The surface our binder covers is a mostly helical patch on an endonuclease from Alphaproteobacteria. Charged side chains, several of them arginines, lie beside a hydrophobic stretch containing exposed tryptophans. The binder is a nanobody, and we number each chain sequentially, without an antibody numbering scheme.

Here is the target: MAREYFVYILASQRNGTLYVGVTSDLSRRVWEHREGSSSGFTRKYGVTRLVCYESFQDIGDAIRREKVLKRWRRVWKLELIEAENPQWLDLYETLNC

And here is the starting nanobody: QVQLVESGGGLVQAGGSLRLSCAASGRTFNISAMGWFRQAPGKEREFVAAISLTFGRIYYADSVKGRFTISRDNAKNTVYLQMNSLKPEDTAVYYCAASDFPDASDDPSDYDYWGQGTQVTVSS

Structure prediction before any mutation:
């Protein structure tokens, strides 16, 4: 079975609170965050905008990437987001196209 | 895991040039910065140059600025150090280093992975 795994960053707003996660189903996982039916952290702080994601073929690689990104300083995560999404668009809007 | 392999070292006359290569292999997708350090016998390890692979920023030690150029191959996990106008004081073992963090640094403790080194000898 050819599966994709995703490491993603949610934001509450431009330059807002960030959340790093990993999933095998990006659309459903982000939907769960938006509906408030997932992590208490993202519900508590309104962290629902999908601002960045990266895909992987190997779940081990995805988990390792997530752990590394969680150790990154905030300024590096901001730079990563802005390199490809300078307007901080909610990328969820394009996942189902 | 990540492995770094340097190549391109050797003996060269003062004023000459060498190009060092560092190839990364293994699980390299988290490598976010790479750099070069050097150590002459009896001396402390010295920063030479670094590049952020994620953000593209480049830094050089003052002692090599204008003479050395760090670069990368975007299609490979390889960085290069072009060394021009070599001086006898550039003689050292040159080490490639890599980090999971994207900001290049002159502090060797910021690097997670190290190569075994390649000897550069500059004769007068």
């Amino acid at each position: 079975m050819a599966r994709e795994y995703f490491v993603y960053i949610l934001a509450s707003q431009r330059n807002g609170t960030l959340y790093v996660g990993v999933t095998s189903d990006l659309s459903r996982r982000v939907w769960e965050h938006r509906e408030g039916s997932s992590s208490g952290f993202t519900r508590k702080y309104g962290v629902t905008r999908l601002v960045c994601y990266e895909s992987f073929q190997d779940i081990g690689d995805a988990i390792r990437r997530e752990k590394v990104l969680k150790r990154w300083r905030r300024v590096w995560k901001l730079e990563l987001i802005e390199a490809e999404n300078p307007q901080w668009l909610d990328l969820y809007e394009t996942l189902n196209c | 895991q990540v492995q770094l392999v340097e190549s391109g070292g050797g003996l060269v006359q003062a004023g000459g040039s060498l190009r060092l290569s560092c190839a990364a292999s293994g699980r390299t997708f988290n490598i976010s910065a790479m750099g070069w350090f050097r150590q002459a016998p009896g001396k402390e390890r010295e920063f030479v140059a670094a590049i952020s692979l994620t953000f593209g920023r480049i830094y050089y030690a003052d002692s090599v600025k204008g003479r050395f150029t760090i670069s990368r191959d975007n299609a490979k996990n390889t960085v290069y150090l072009q060394m021009n106008s070599l001086k006898p004081e550039d003689t050292a073992v040159y080490y490639c280093a890599a980090s999971d963090f994207p900001d290049a640094s002159d502090d060797p403790s910021d690097y997670d992975y190290w190569g075994q080194g390649t000897q550069v000898t500059v004769s007068s």

Every structure and change in binding we discuss is a computational prediction, and none is an experimental observation.

At the outset, the binder's CDR1 loop covers the charged side: R27 pairs with target D61, F29 rests on F56, D61, R64 and R65, and N30 hydrogen-bonds to R65. In CDR2, F55 lies against target W76, E79 and L80, while R57 pairs with E79. CDR3 positions 100 to 103 run over target V68, R71, W72 and W76. Each trial mutates the best design so far, which we call the working design.

## Trial 1: positions 29 and 55

We begin with F to P at position 29 and F to Y at position 55, and the modelled interface deteriorates sharply. The variant has no reliable pose. Proline removes the ring spanning target F56 to R65, while tyrosine adds a hydroxyl near hydrophobic W76 and L80. Either could be responsible, and we keep neither.

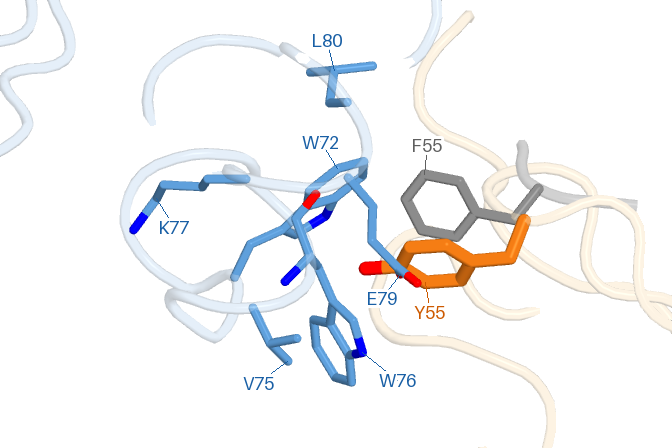
F to Y at position 55, overlaid on the earlier pose near target W76, E79 and L80, with the old side chain gray, the new one orange and target residues blue. Each close-up shows one of several predicted models, with close polar atoms joined by dashes; the text goes by what most predictions agree on, which may be fewer bonds.

## Trial 2: positions 100 and 103

D to S at position 100 with D to W at position 103 is predicted to be severely damaging. Binder D100 touches target V68 and hydrogen-bonds through its backbone to W72, and D103 rests on W76. A bulky tryptophan might crowd W76, but without a dependable pose that remains a guess. We discard both.

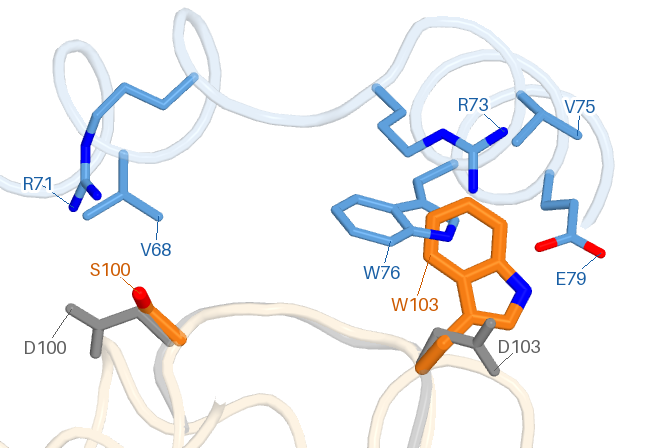
D to S at position 100 and D to W at position 103, overlaid on the earlier pose near target V68, R71 and W76.

## Trial 3: position 107

D to S at position 107 is predicted to be tolerated. Neither side chain at this CDR3 position makes lasting contact with the target, which probably explains why losing the charge matters little. The working design stays as it is.

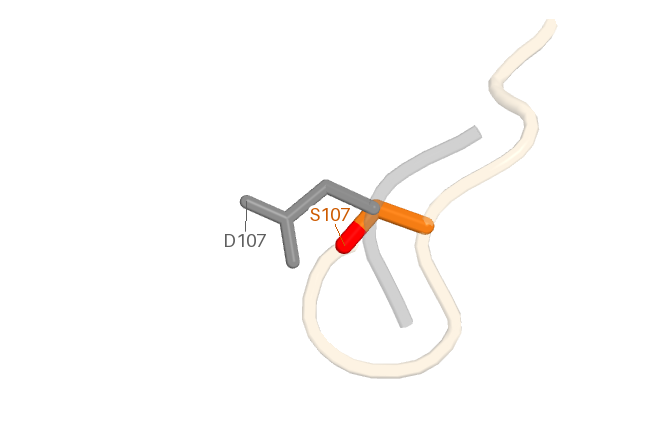
D to S at position 107, with no target residue near enough to draw.

## Trial 4: positions 27 and 103

With R to E at position 27 and D to N at position 103, the modelled interface improves. Binder R27 pairs with target D61, but at the price of sitting near the like charge of R64. Glutamate gives up that pairing and forms a salt bridge with R64 itself. N103, now neutral, still rests on W76. Relief of repulsion is a plausible reason, though we cannot divide the credit. Both mutations enter the working design.

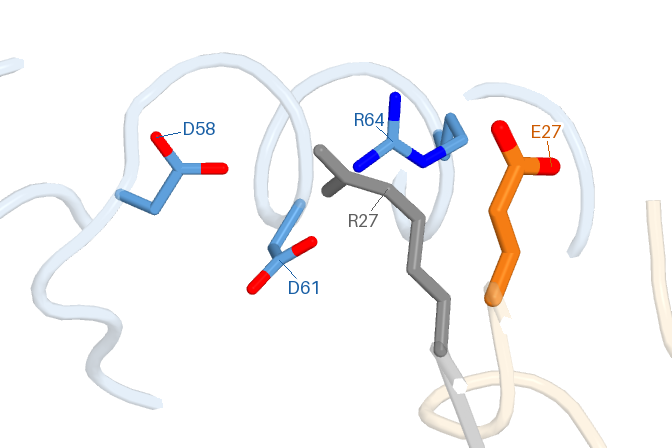
R to E at position 27, beside target D61 and R64.

## Trial 5: positions 27 and 30

Next come E to M at position 27 and N to Y at position 30, which together are predicted to be damaging. Methionine loses the salt bridge to target R64 and only grazes D61. Asparagine sits against R65 and V68, whereas tyrosine merely brushes D61 and R65. CDR1 appears to loosen its hold, so we retain E27 and N30.

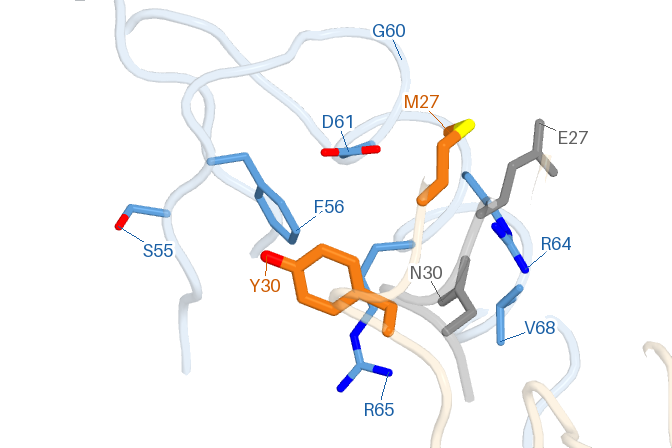
E to M at position 27 and N to Y at position 30, near target D61, R64, R65 and V68.

## Trial 6: positions 55 and 101

Under F to M at position 55 and F to S at position 101, the modelled interface deteriorates badly. In the working design, F55 covers target E79 and L80, and F101 lies against R71, W72 and W76. Removing both rings probably sacrifices much hydrophobic burial, and no convincing pose emerges. Both phenylalanines stay.

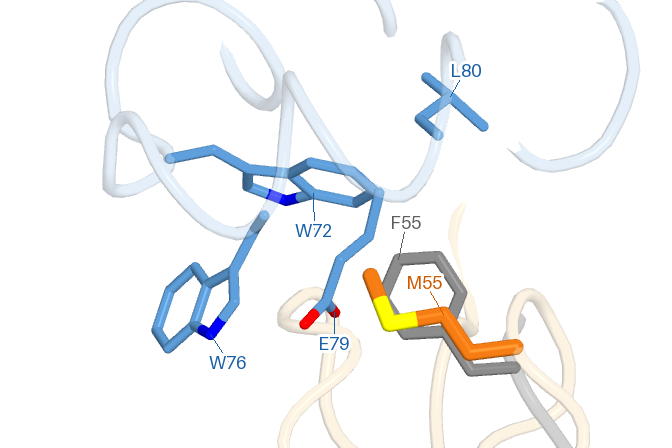
F to M at position 55, near target W76, E79 and L80.

## Trial 7: positions 32 and 55

S to D at position 32, paired with F to N at position 55, is predicted to be very damaging. The serine only skims target R65 and W72. Aspartate could in principle pair with R65, while polar asparagine seems poor cover for L80, but the variant cannot be placed reliably enough to check. We drop it.

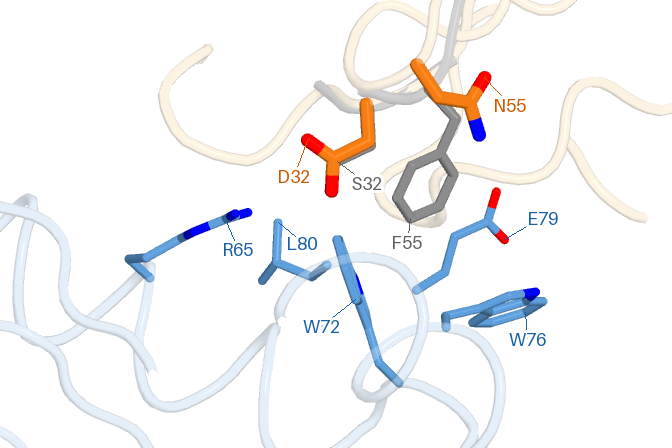
S to D at position 32 and F to N at position 55, overlaid on the earlier pose near target R65, W72 and L80.

## Trial 8: positions 30 and 55

We try N to D at position 30 and F to S at position 55, and the modelled interface deteriorates greatly, leaving no trustworthy pose. Aspartate puts a charge where asparagine meets target R65 and V68, and serine is probably too small to cover L80. Neither is kept. Losing F55 is a recurring suspect, though always with a second mutation present.

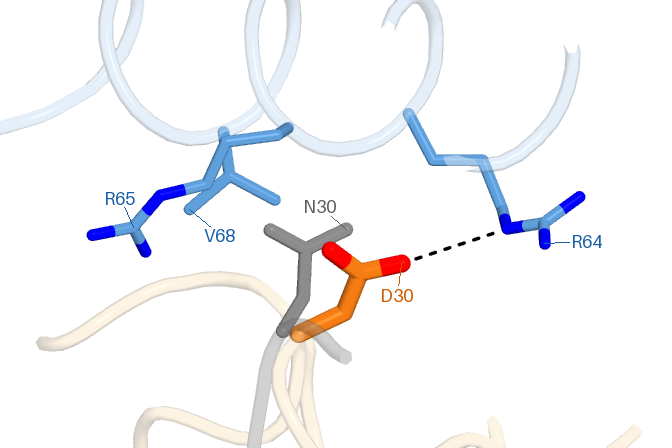
N to D at position 30, beside target R64, R65 and V68.

## Trial 9: position 32

On its own, S to P at position 32 is predicted to be advantageous. Where serine makes only a glancing contact, proline settles against target W72, as its ring often does with aromatic side chains. The effects spread: binder D100 gains a salt bridge to R64, while N30 leaves V68 and F101 leaves W72. The new packing and charge pairing seem to outweigh those losses, and P32 joins the working design.

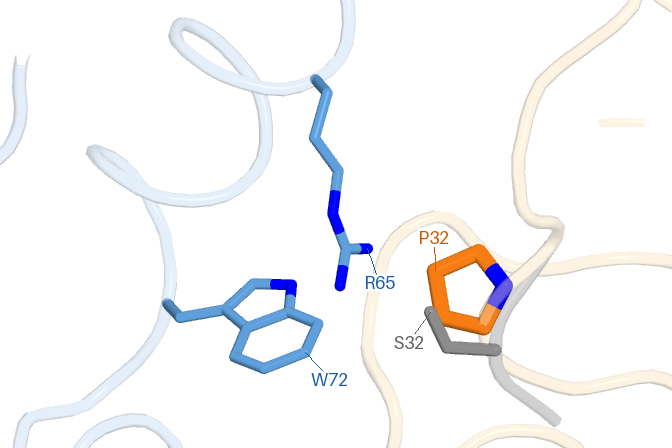
S to P at position 32, beside target R65 and W72.

## Trial 10: positions 100 and 102

Combining D to E at position 100 with P to L at position 102 is predicted to be highly damaging. Binder D100 now pairs with target R64 and R71, and P102 sits on W72 and W76. Glutamate keeps the charge but reaches farther, and leucine removes a constraint on the loop. Either might disturb CDR3, though no firm pose shows how. We adopt neither.

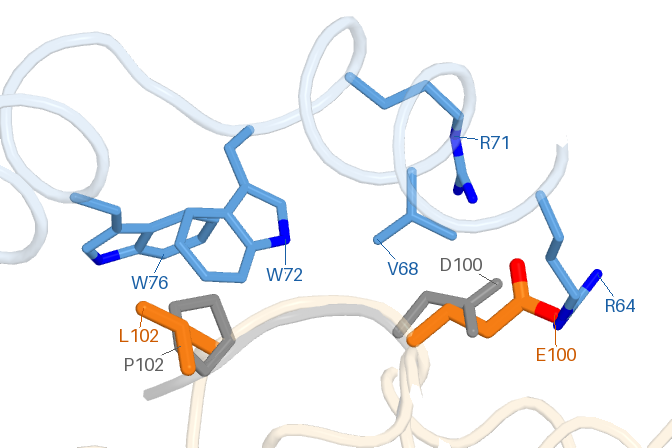
D to E at position 100 and P to L at position 102, overlaid on the earlier pose near target R64, R71, W72 and W76.

## Trial 11: positions 55 and 102

For F to V at position 55 with P to L at position 102, the modelled interface deteriorates steeply. The pose becomes uncertain even though both replacements are hydrophobic. That suggests shape matters, whether the flat ring over target E79 and L80 or the proline against W72 and W76. We leave both positions unchanged.

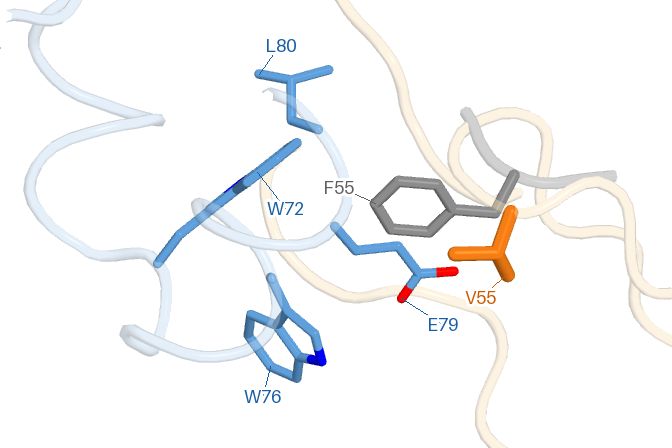
F to V at position 55, overlaid on the earlier pose near target W76, E79 and L80.

## Trial 12: position 106

D to S at position 106 leaves the modelled interface about as good as before. This CDR3 residue has no persistent target contact in either form. Elsewhere, binder F55 regains its contact with target W76, but with no clear benefit, so we keep D106.

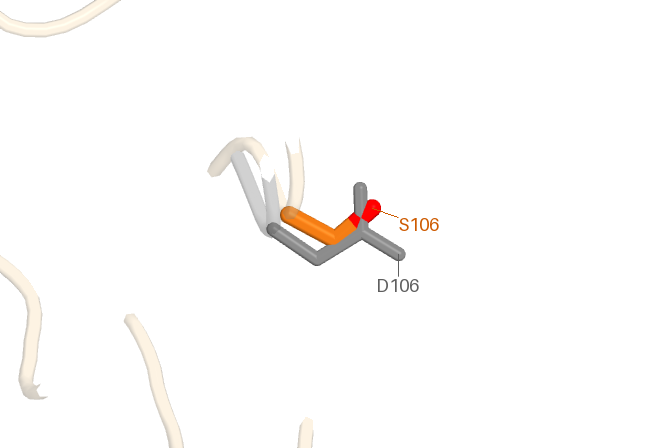
D to S at position 106, with no target residue within drawing range.

## Trial 13: positions 100 and 101

Taken together, D to F at position 100 and F to M at position 101 are predicted to be damaging. F100 preserves the V68 contact and the backbone bond to W72, but cannot form salt bridges with target R64 and R71. M101 holds W76 and lets go of R71, and binder Y113 loses a hydrogen bond to R64. Weaker engagement of the arginines may be the cost, and we set the pair aside.

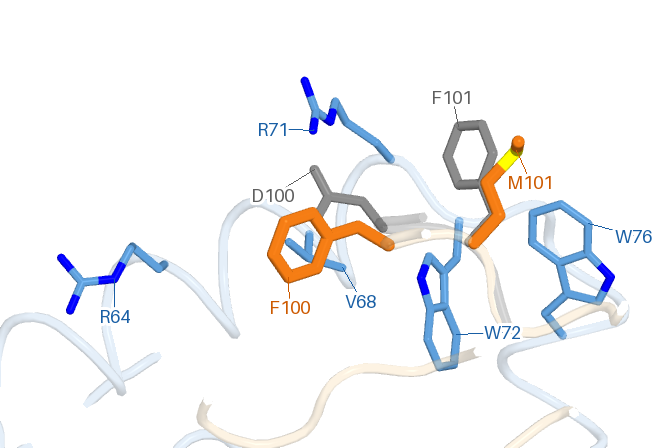
D to F at position 100 and F to M at position 101, among target R64, R71, W72 and W76.

## Trial 14: positions 57 and 101

When we make R to Y at position 57 and F to W at position 101, the modelled interface deteriorates drastically. Tyrosine cannot reproduce the salt bridge to target E79, and tryptophan may be too large for the space by R71 and W76. Lacking a credible pose, we cannot tell which matters. R57 and F101 remain.

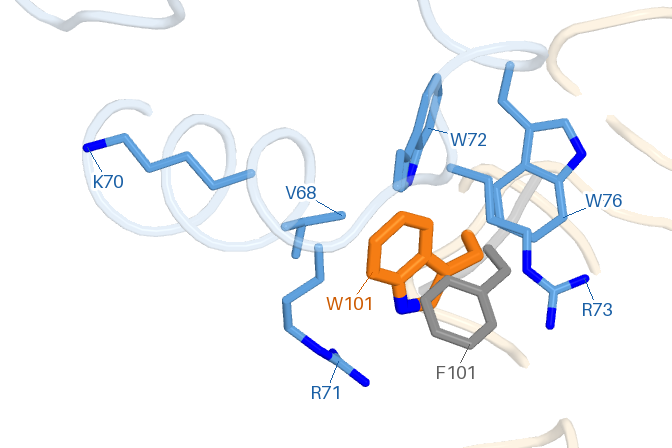
F to W at position 101, overlaid on the earlier pose near target R71, W72 and W76.

## Trial 15: positions 27 and 100

E to I at position 27 alongside D to L at position 100 is predicted to be strongly damaging. In this working design, position 27 has no stable target contact with either residue. Leucine keeps the contacts with target V68 and W72 but forfeits the salt bridges to R64 and R71. Binder T28 gains a hydrogen bond to D61 and F101 returns to W72, apparently without compensating. We pass over this variant.

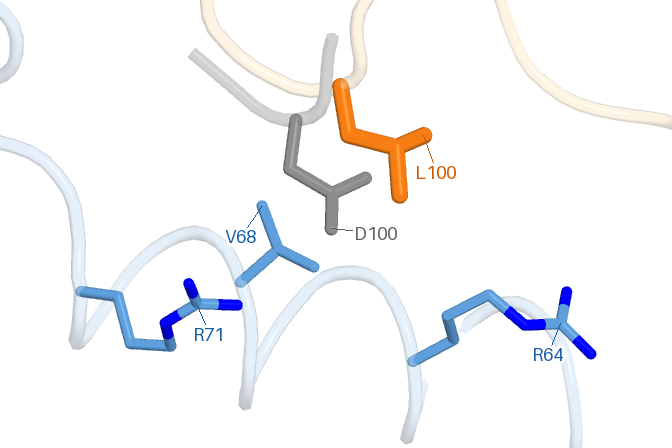
D to L at position 100, beside target R64, V68 and R71.

## Trial 16: position 100

Now we make D to F at position 100 alone, and the modelled interface deteriorates markedly. The contacts with target V68 and W72 survive, but the salt bridges disappear, as does the bond from binder Y113 to R64. In this setting the ring does not seem to repay the lost polar interactions, so D100 stays. The contacts do not explain why trial 13, which also changes F101, suffers less.

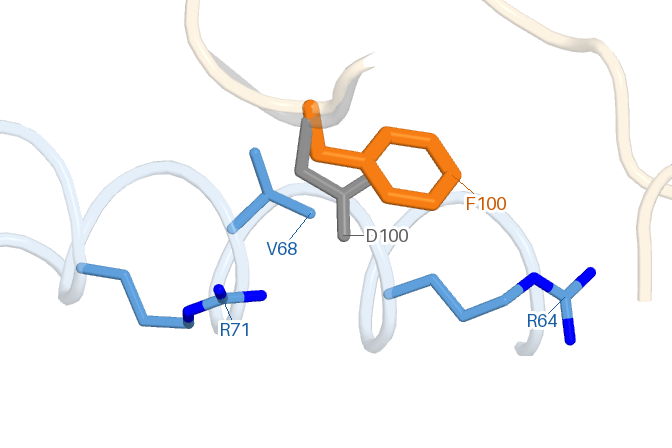
D to F at position 100, beside target R64, V68 and R71.

## Trial 17: positions 32 and 100

P to A at position 32 together with D to F at position 100 is predicted to be advantageous. Alanine only grazes target W72, and F100 again costs the salt bridges and the Y113 bond. This time, however, binder F29 gains contact with R65, and N30 hydrogen-bonds to R65 and the backbone of R64.

The sole difference from trial 16 is position 32, so alanine reverses the outcome when F100 is present. Perhaps a smaller, less constrained residue lets CDR1 settle closer to the target. We carry both mutations forward.

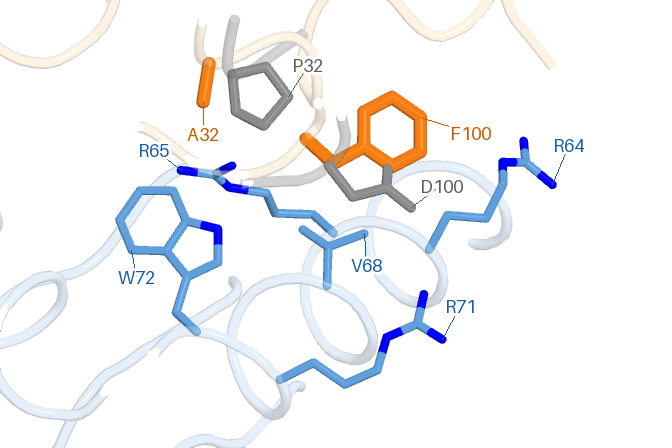
P to A at position 32 and D to F at position 100, near target R64, R65, V68 and W72.

## Trial 18: positions 27 and 102

With E to D at position 27 and P to L at position 102, the modelled interface deteriorates severely, and no secure pose is found. Aspartate shortens the side chain resting on target R64, and leucine displaces the proline from W72 and W76. L102 has accompanied the same collapse with different partners, making it the likelier cause. We keep neither.

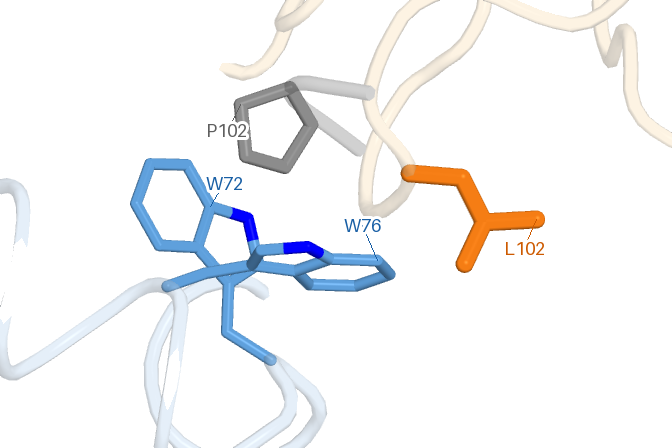
P to L at position 102, overlaid on the earlier pose beside target W72 and W76.

## Trial 19: positions 54 and 100

T to I at position 54 plus F to L at position 100 is predicted to be damaging. In CDR2, threonine just brushes target W72 and L80, whereas isoleucine packs against W72. Leucine maintains the V68 contact and the backbone bond, and binder E27 recovers its salt bridge with R64. These contacts do not account for the decline. The working design is unchanged.

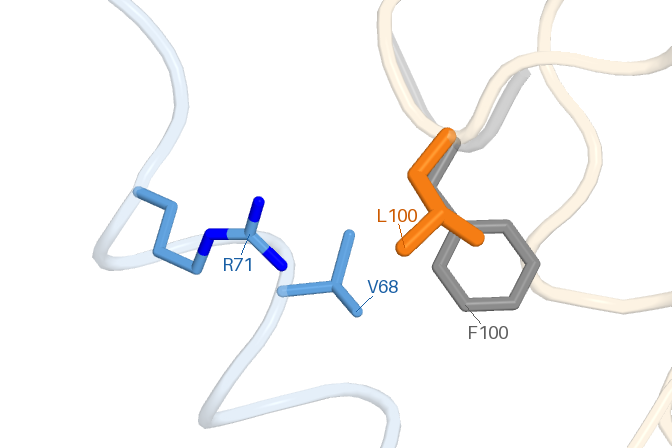
F to L at position 100, beside target V68 and R71.

## What this target wants

The best design is the one from trial 17, and its modelled interface is confidently placed and greatly improved over the start. It carries R to E at position 27, S to A at position 32, D to F at position 100 and D to N at position 103.

Its sequence is: QVQLVESGGGLVQAGGSLRLSCAASGETFNIAAMGWFRQAPGKEREFVAAISLTFGRIYYADSVKGRFTISRDNAKNTVYLQMNSLKPEDTAVYYCAASFFPNASDDPSDYDYWGQGTQVTVSS

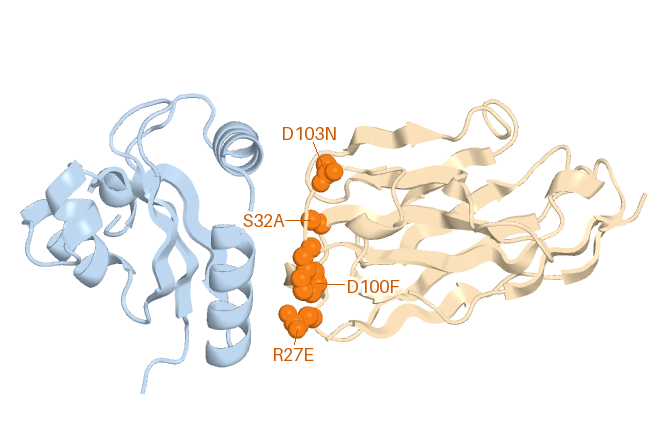
The whole final complex, with the target pale blue, the binder pale orange and side chains that differ from the start as orange spheres.

The predictions favor ring-shaped side chains over the target's hydrophobic stretch: binder F55 on W76 and L80, F101 against R71, W72 and W76, and P102 on the tryptophans, with neutral N103 alongside. They also favor keeping F29 across target F56 to R65, N30 as a compact hydrogen-bonding partner for R64 and R65, and positive R57 opposite E79. Near target R64, glutamate at position 27 appears preferable to arginine. All these preferences come from paired mutations, so individual contributions remain uncertain.

Positions 32 and 100 are best chosen together. Proline at 32 suits an aspartate at 100 that pairs with the target's arginines, while alanine with phenylalanine is predicted to do better still. Serine at 106 or 107, away from the target, makes little difference.

What the predictions discourage is replacing F55, F101 or P102, even with other hydrophobic residues, and removing the charge at position 100 while proline occupies position 32.